# A nanobody interface on a pithovirus cupin domain

The site considered here, on a cupin domain protein from pithoviruses, posed a problem of mixed chemistry. Its loops and strands interspersed a few aliphatic side chains with lysines, carboxylates and exposed backbone. A binder had to cover the nonpolar surface without leaving polar groups buried and unpaired.

Target sequence: MDTTDLVLDLNQSALRNEAYRHAIITTSKTQLVLMTLKLAEDIGKEIHQEDQFIYIVQGKGTAKLWLKTKNGKEIENTYNIYPGISITIPSGTWHNIINSGDIKMKLYTIYSPPEHDEDTYQETKPG

Starting nanobody sequence: QVQLQESGGGVVGPGGSLRLACAFSGRTDSILIVAWFRQTPGEERDFVAAINLESGSTSYGDFVEGRFTITRDNAKNTVNLQMNFLKPEDTADYYCAALAVSPNGVVDYYWGQGTQVTVSS

Modelled complex:
Amino acid sequence: MDTTDLVLDLNQSALRNEAYRHAIITTSKTQLVLMTLKLAEDIGKEIHQEDQFIYIVQGKGTAKLWLKTKNGKEIENTYNIYPGISITIPSGTWHNIINSGDIKMKLYTIYSPPEHDEDTYQETKPG
Amino acid sequence: QVQLQESGGGVVGPGGSLRLACAFSGRTDSILIVAWFRQTPGEERDFVAAINLESGSTSYGDFVEGRFTITRDNAKNTVNLQMNFLKPEDTADYYCAALAVSPNGVVDYYWGQGTQVTVSS
Repeated sequence: MDTTDLVLDLNQSALRNEAYRHAIITTSKTQLVLMTLKLAEDIGKEIHQEDQFIYIVQGKGTAKLWLKTKNGKEIENTYNIYPGISITIPSGTWHNIINSGDIKMKLYTIYSPPEHDEDTYQETKPG
Repeated sequence: QVQLQESGGGVVGPGGSLRLACAFSGRTDSILIVAWFRQTPGEERDFVAAINLESGSTSYGDFVEGRFTITRDNAKNTVNLQMNFLKPEDTADYYCAALAVSPNGVVDYYWGQGTQVTVSS
């Protein structure tokens, strides 16, 4: 077993990544994915049952979370994001990430449990 | 706030050219990036091109393959998309978008109404 796959420099891996989405580690309960967004590109408003953690390594942008109020109404919350910001997305939460900066955005994300196939590699954002 | 108006759409044959323009008005000093997206019925919007108004940095969708060029017009408040060697697959509604600082300090999208490009033999 090649243990270097389980212990890696995640920030450098994210900075070197050029693919829109690249799943690099998948276990039974954890999936680590690198992403790169072009200028003005977004991930797109989406929802899923997996918990998700996102960490911004490079670039500036906008995160949107649609959070339920106590009466069940969903309210859009919008945040400026930049290197060092983390975003924790609970199960069943609509969200989007937008590159609103002047360089490519580099980030990594962790899903629990895995969301994508373990061999996922998307050079460009799928249509 | 920020207002966008696209123009220049139309019908051309394969291999033809069109020049789209995006005129922006309102709080134009708040605009950071102007971008073009396109959409065909029943599909999500595809990223076409973007230009950062301060740095001049540009970005293109991979399908562009060097055929399109996004530029800021020397005339203020206009961004152009020169589209060359058009293919039937380029048929779509083309939307201009601005990423601009809102009054509450957050950068968000502002969209135009779209202009149709049709490439047919």

All structures and binding outcomes below are computational predictions, not measurements. Numbering runs sequentially along each chain, rather than by an antibody scheme. Each variant carried two binder mutations and was compared with the running best, initially the starting design.

## The CDR3 and CDR1 contacts

The L32R/Y109M variant was predicted to reduce affinity sharply. In CDR3, Y109 had hydrogen-bonded to the backbone of target A40 and rested against target D42 and I98, whereas L32 in CDR1 only grazed target S100. The variant could not be placed reliably on the target. Methionine lacks both ring and hydroxyl, which may explain this, although the new arginine could also have contributed.

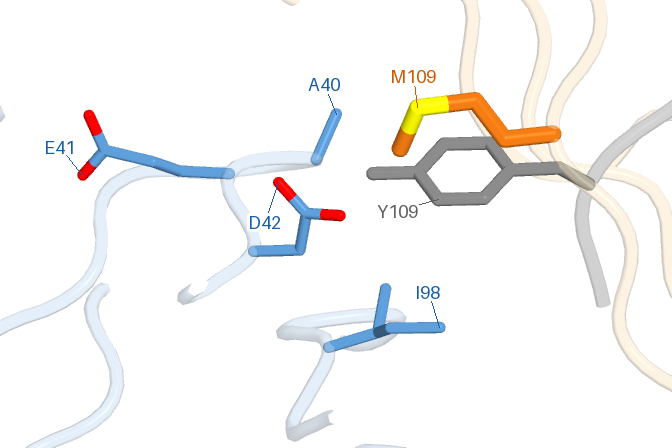
Y109M near target A40, E41, D42 and I98, with the old side chain gray, the new one orange and target residues blue. Here and below, any dashes link polar atoms that lie close in one sampled model; the description keeps to bonds found in a majority of the models.

The binder bearing G105T and Y109F was expected to engage the target far less tightly than the running best. Its binding mode was uncertain. Phenylalanine kept the ring but lacked the hydroxyl that presumably bonded to target A40. G105 had no stable contact, but replacing a glycine could have strained CDR3.

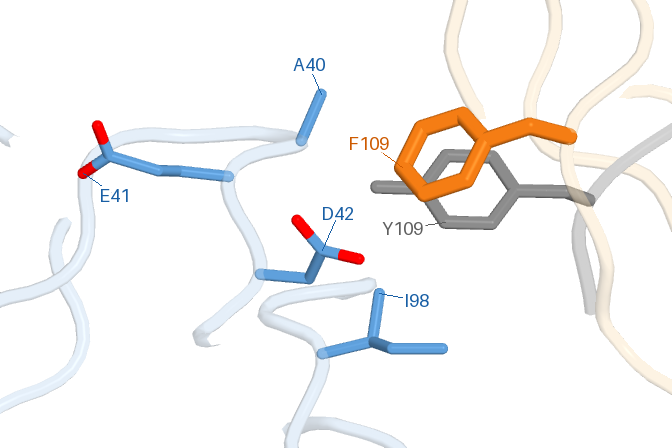
Y109F beside target A40, E41, D42 and I98.

With D29S and D108Y, the binder likely ranked far below the running best in predicted binding. D29 in CDR1 had no lasting contact, while D108 in CDR3 formed a salt bridge with target K64. No dependable complex emerged, plausibly because a neutral, bulky tyrosine could not replace that charge pair.

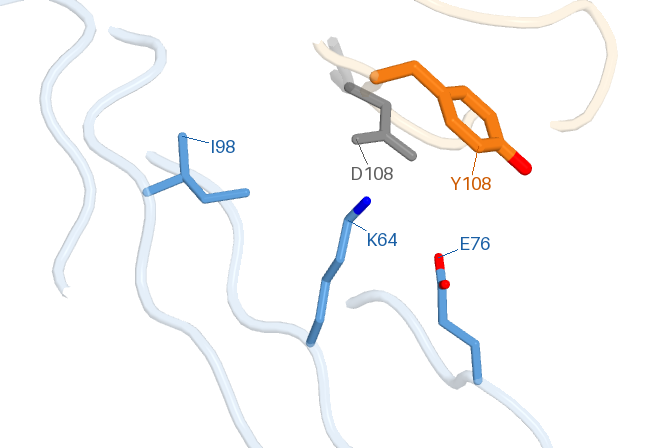
D108Y beside target K64, E76 and I98.

Pairing N104R with D108Y was also strongly affinity-reducing in the model. N104 in CDR3 had not engaged the target consistently, and the variant's position was again unresolved. Two such results with different partners implicated the lost bridge to target K64, without isolating it.

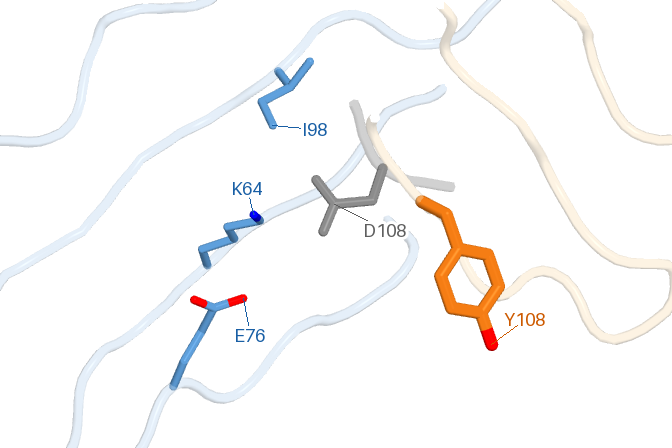
D108Y, overlaid on the earlier design's pose, near target K64, E76 and I98.

The binder carrying L32D and L99M was predicted to hold the target much more weakly than the running best. L99 in CDR3 had lain against target I98 and S100, close to where L32 brushed the surface. No reliable arrangement was found. A flexible methionine may have fitted less well than branched leucine, or aspartate may have been costly beside this nonpolar contact.

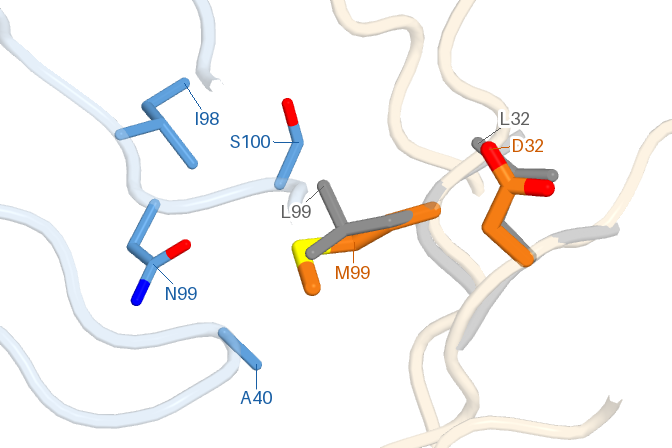
L99M and L32D, overlaid on the earlier design's pose, near target A40, I98, N99 and S100.

With L32N and Y109D, predicted binding fell well below the running best, and the pose was uncertain. Aspartate removed the ring that had covered target I98 and would have brought negative charge toward target D42. Asparagine's effect at the marginal position 32 could not be separated from this.

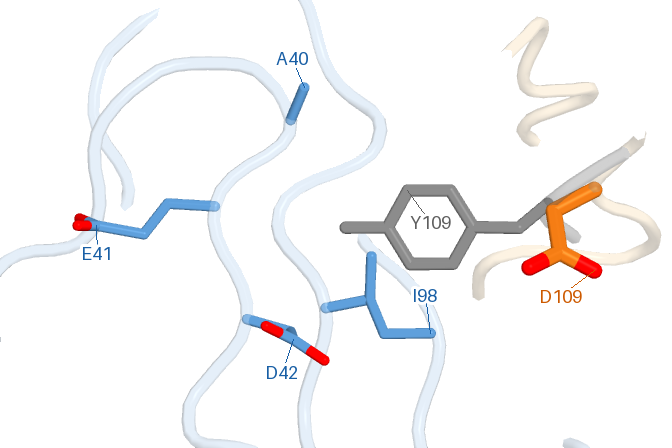
Y109D, overlaid on the earlier design's pose, near target A40, E41, D42 and I98.

The I33G/V107H variant brought a large computed loss of affinity and no trustworthy complex. I33 in CDR1 had nestled against target A40 and S100, while V107 in CDR3 lightly touched target T62 and S100. Glycine probably left a gap and loosened its loop, and the larger histidine may have crowded the surface.

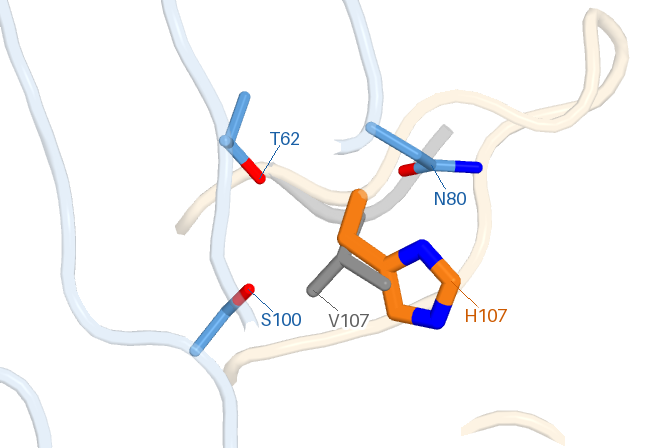
V107H, overlaid on the earlier design's pose, near target T62, N80 and S100.

The binder bearing V101Y and D108E was predicted to engage the target more tightly, and it became the running best. E108 preserved the salt bridge with target K64, despite lying near the like charge of target E76. Glutamate's extra methylene may have improved the bridge's geometry. Neither valine nor tyrosine at CDR3 position 101 made a persistent contact, so the contacts did not establish which mutation helped.

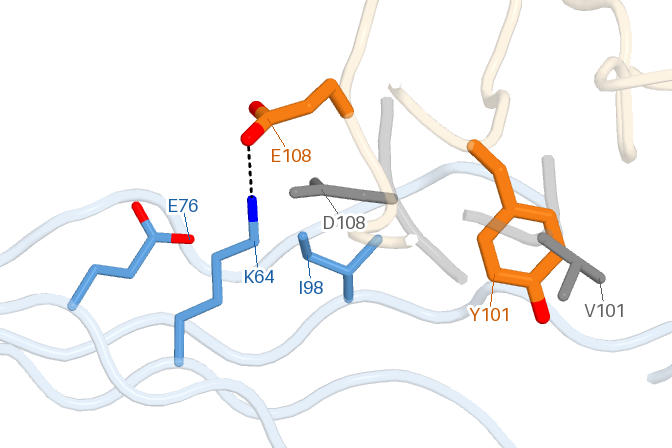
D108E and V101Y, shown with target K64, E76 and I98.

## CDR2 and the target loops

With I33T and N52M, the binder likely ranked far beneath the new running best in modelled affinity. N52 in CDR2 had hydrogen-bonded to the backbone of target G101 and leaned on target D102. The variant had no well-defined placement. Methionine could not reproduce the amide's hydrogen bonding, and threonine put a hydroxyl into the nonpolar contact that I33 had made with target A40.

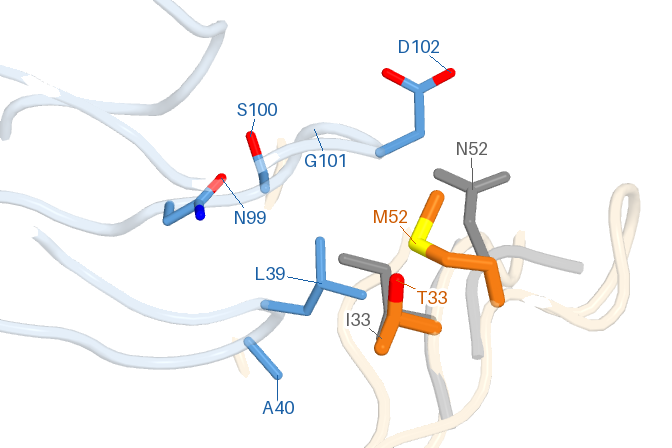
N52M and I33T among target L39, A40, N99, S100, G101 and D102.

The S59R/Y109H variant was predicted to be severely affinity-reducing, with its orientation left in doubt. S59 in CDR2 had sat against target L39, where arginine would have added bulk and positive charge near target K38 and K104. Histidine, shorter than tyrosine, may also have failed to reach the backbone of target A40.

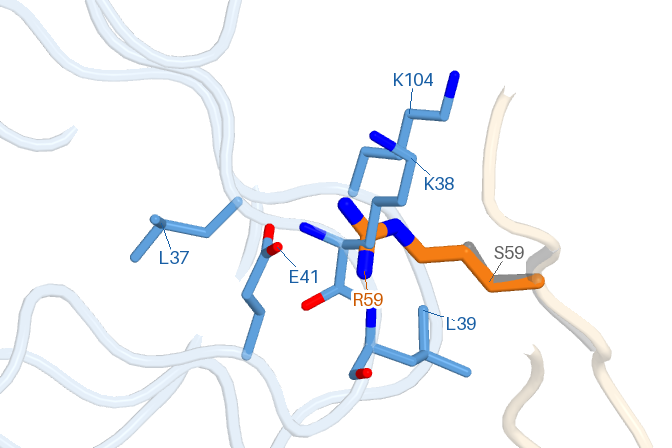
S59R, overlaid on the earlier design's pose, near target L37, K38, L39, E41 and K104.

The binder bearing S57T and S59D was expected to bind far more tightly, and both CDR2 mutations were carried forward. Where S59 had only touched target L39, D59 also hydrogen-bonded to its backbone, contacted target K38 and formed a salt bridge with target K104. A short carboxylate appeared well suited to this lysine-flanked patch. T57 gave up serine's hydrogen bond to the backbone of target D102, but stayed against that residue and reached target L39. Aspartate offered the likelier explanation, although it was not tested alone.

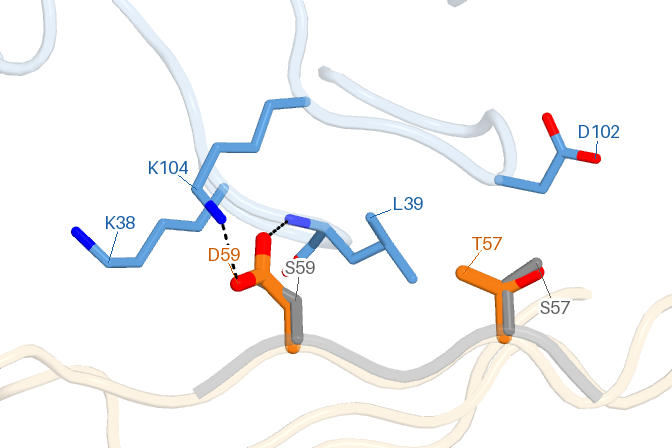
S59D and S57T beside target K38, L39, D102 and K104.

With I33V and T57G, predicted binding ranked alongside the running best, which was retained. V33 kept the contact with target S100 but lost that with target A40, and G57 only skimmed target L39 and D102. New contacts may have compensated: framework F47 met target L39 and E41, and binder S55 settled against target D102. Neither the full length of isoleucine nor the threonine side chain seemed essential.

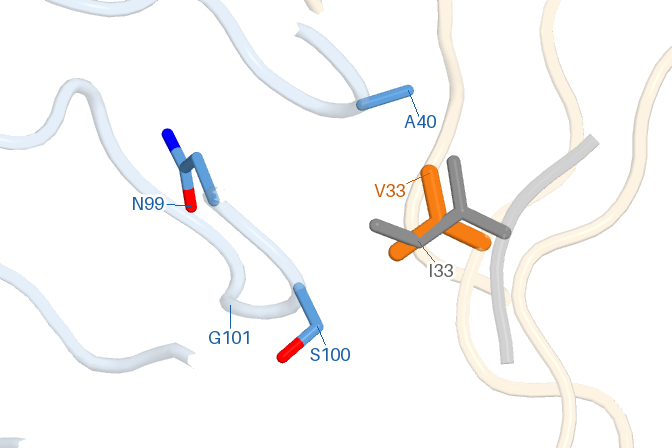
I33V beside target A40, N99, S100 and G101.

The E54A/S55R variant was affinity-enhancing in the model and became the running best. In CDR2, S55 had made only glancing contact with target D102, whereas R55 lay against it and formed a salt bridge. Position 54 had no regular contact before or after, though removing its negative charge may have eased the approach to that aspartate. Binder F47 gained contact with target E41, while binder T57 no longer pressed against target L39 and D102.

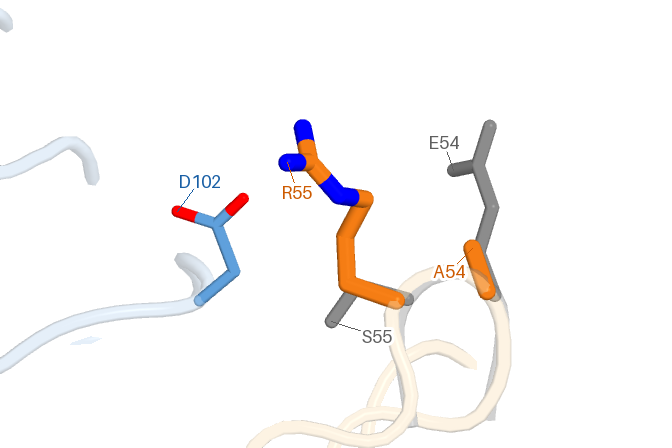
S55R and E54A, shown with target D102.

## The surroundings of target L39 and A40

The binder bearing A35I and Y109N was predicted to engage the target far more loosely than the running best, with no reliable pose. A35 in CDR1 had just reached target A40, and isoleucine may have been too large there. Asparagine could donate a hydrogen bond, but lacked tyrosine's reach and its broad face for target I98.

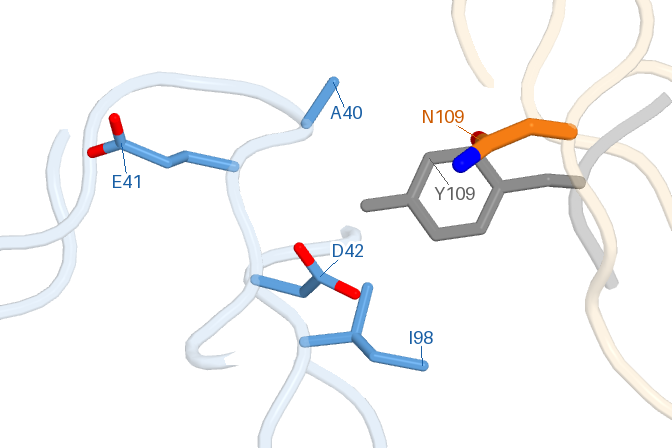
Y109N beside target A40, E41, D42 and I98.

With D59S and Y109F, expected binding dropped far below the running best, and the complex was poorly defined. Serine surrendered the salt bridge to target K104, and phenylalanine presumably the hydrogen bond to target A40. Earlier designs with S59 had adopted a defined pose, which cast suspicion on the missing tyrosine hydroxyl as well.

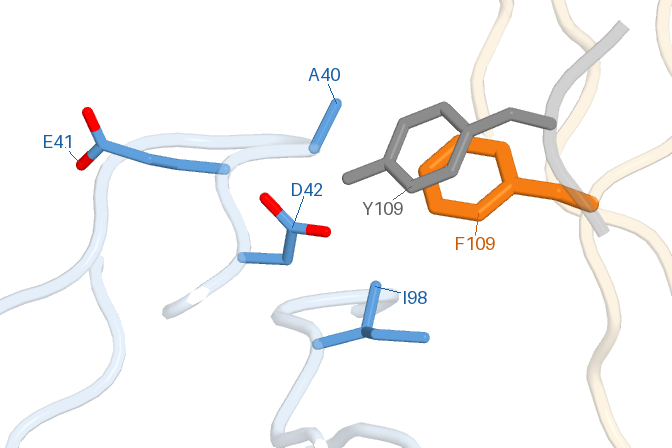
Y109F near target A40, E41, D42 and I98.

The I33S/A50V variant was predicted to weaken binding greatly and could not be positioned with confidence. A50 in CDR2 had fitted against target L39, where valine may have been too bulky. Serine, like glycine and threonine earlier, offered less nonpolar surface toward target A40 and S100 than isoleucine or valine.

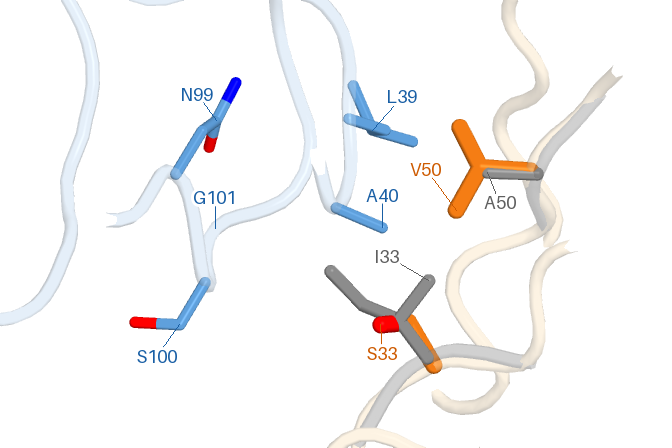
I33S and A50V, overlaid on the earlier design's pose, near target L39, A40, N99, S100 and G101.

## The assembled interface

The best design overall carried E54A, S55R, S57T, S59D, V101Y and D108E. It was predicted to bind far better than the starting nanobody, through a confidently modelled interface.

Final sequence: QVQLQESGGGVVGPGGSLRLACAFSGRTDSILIVAWFRQTPGEERDFVAAINLARGTTDYGDFVEGRFTITRDNAKNTVNLQMNFLKPEDTADYYCAALAYSPNGVVEYYWGQGTQVTVSS

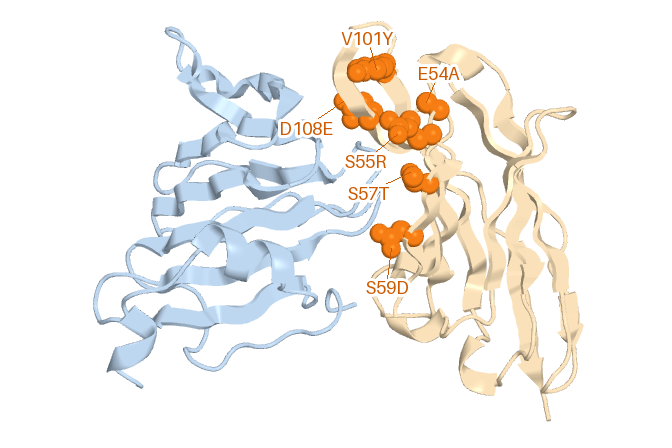
The final complex, with the target pale blue, the binder pale orange and side chains that differ from the start as orange spheres.

## What the target asks of a binder

The predictions favored a nonpolar center bordered by complementary charges. At binder position 109 they favored tyrosine, which bonded to the backbone of target A40 and covered target D42 and I98. Position 33 suited isoleucine or valine against target S100. Leucine at 99 met target I98, alanine at 50 met target L39, and asparagine at 52 bonded to the backbone of target G101.

Around this center, the favored charges were aspartate at 59 for target K104, a carboxylate at 108 for target K64 (glutamate in the best design), and arginine at 55 for target D102. Framework D62 also paired with target K38 in the final model.

Because mutations always came in pairs, the cautions remained inferences. The predictions argued against replacing Y109, even with phenylalanine, and against putting glycine or a polar residue at 33. They also disfavored removing the negative charge at 108, placing positive charge at 59, and enlarging the alanines at 35 and 50.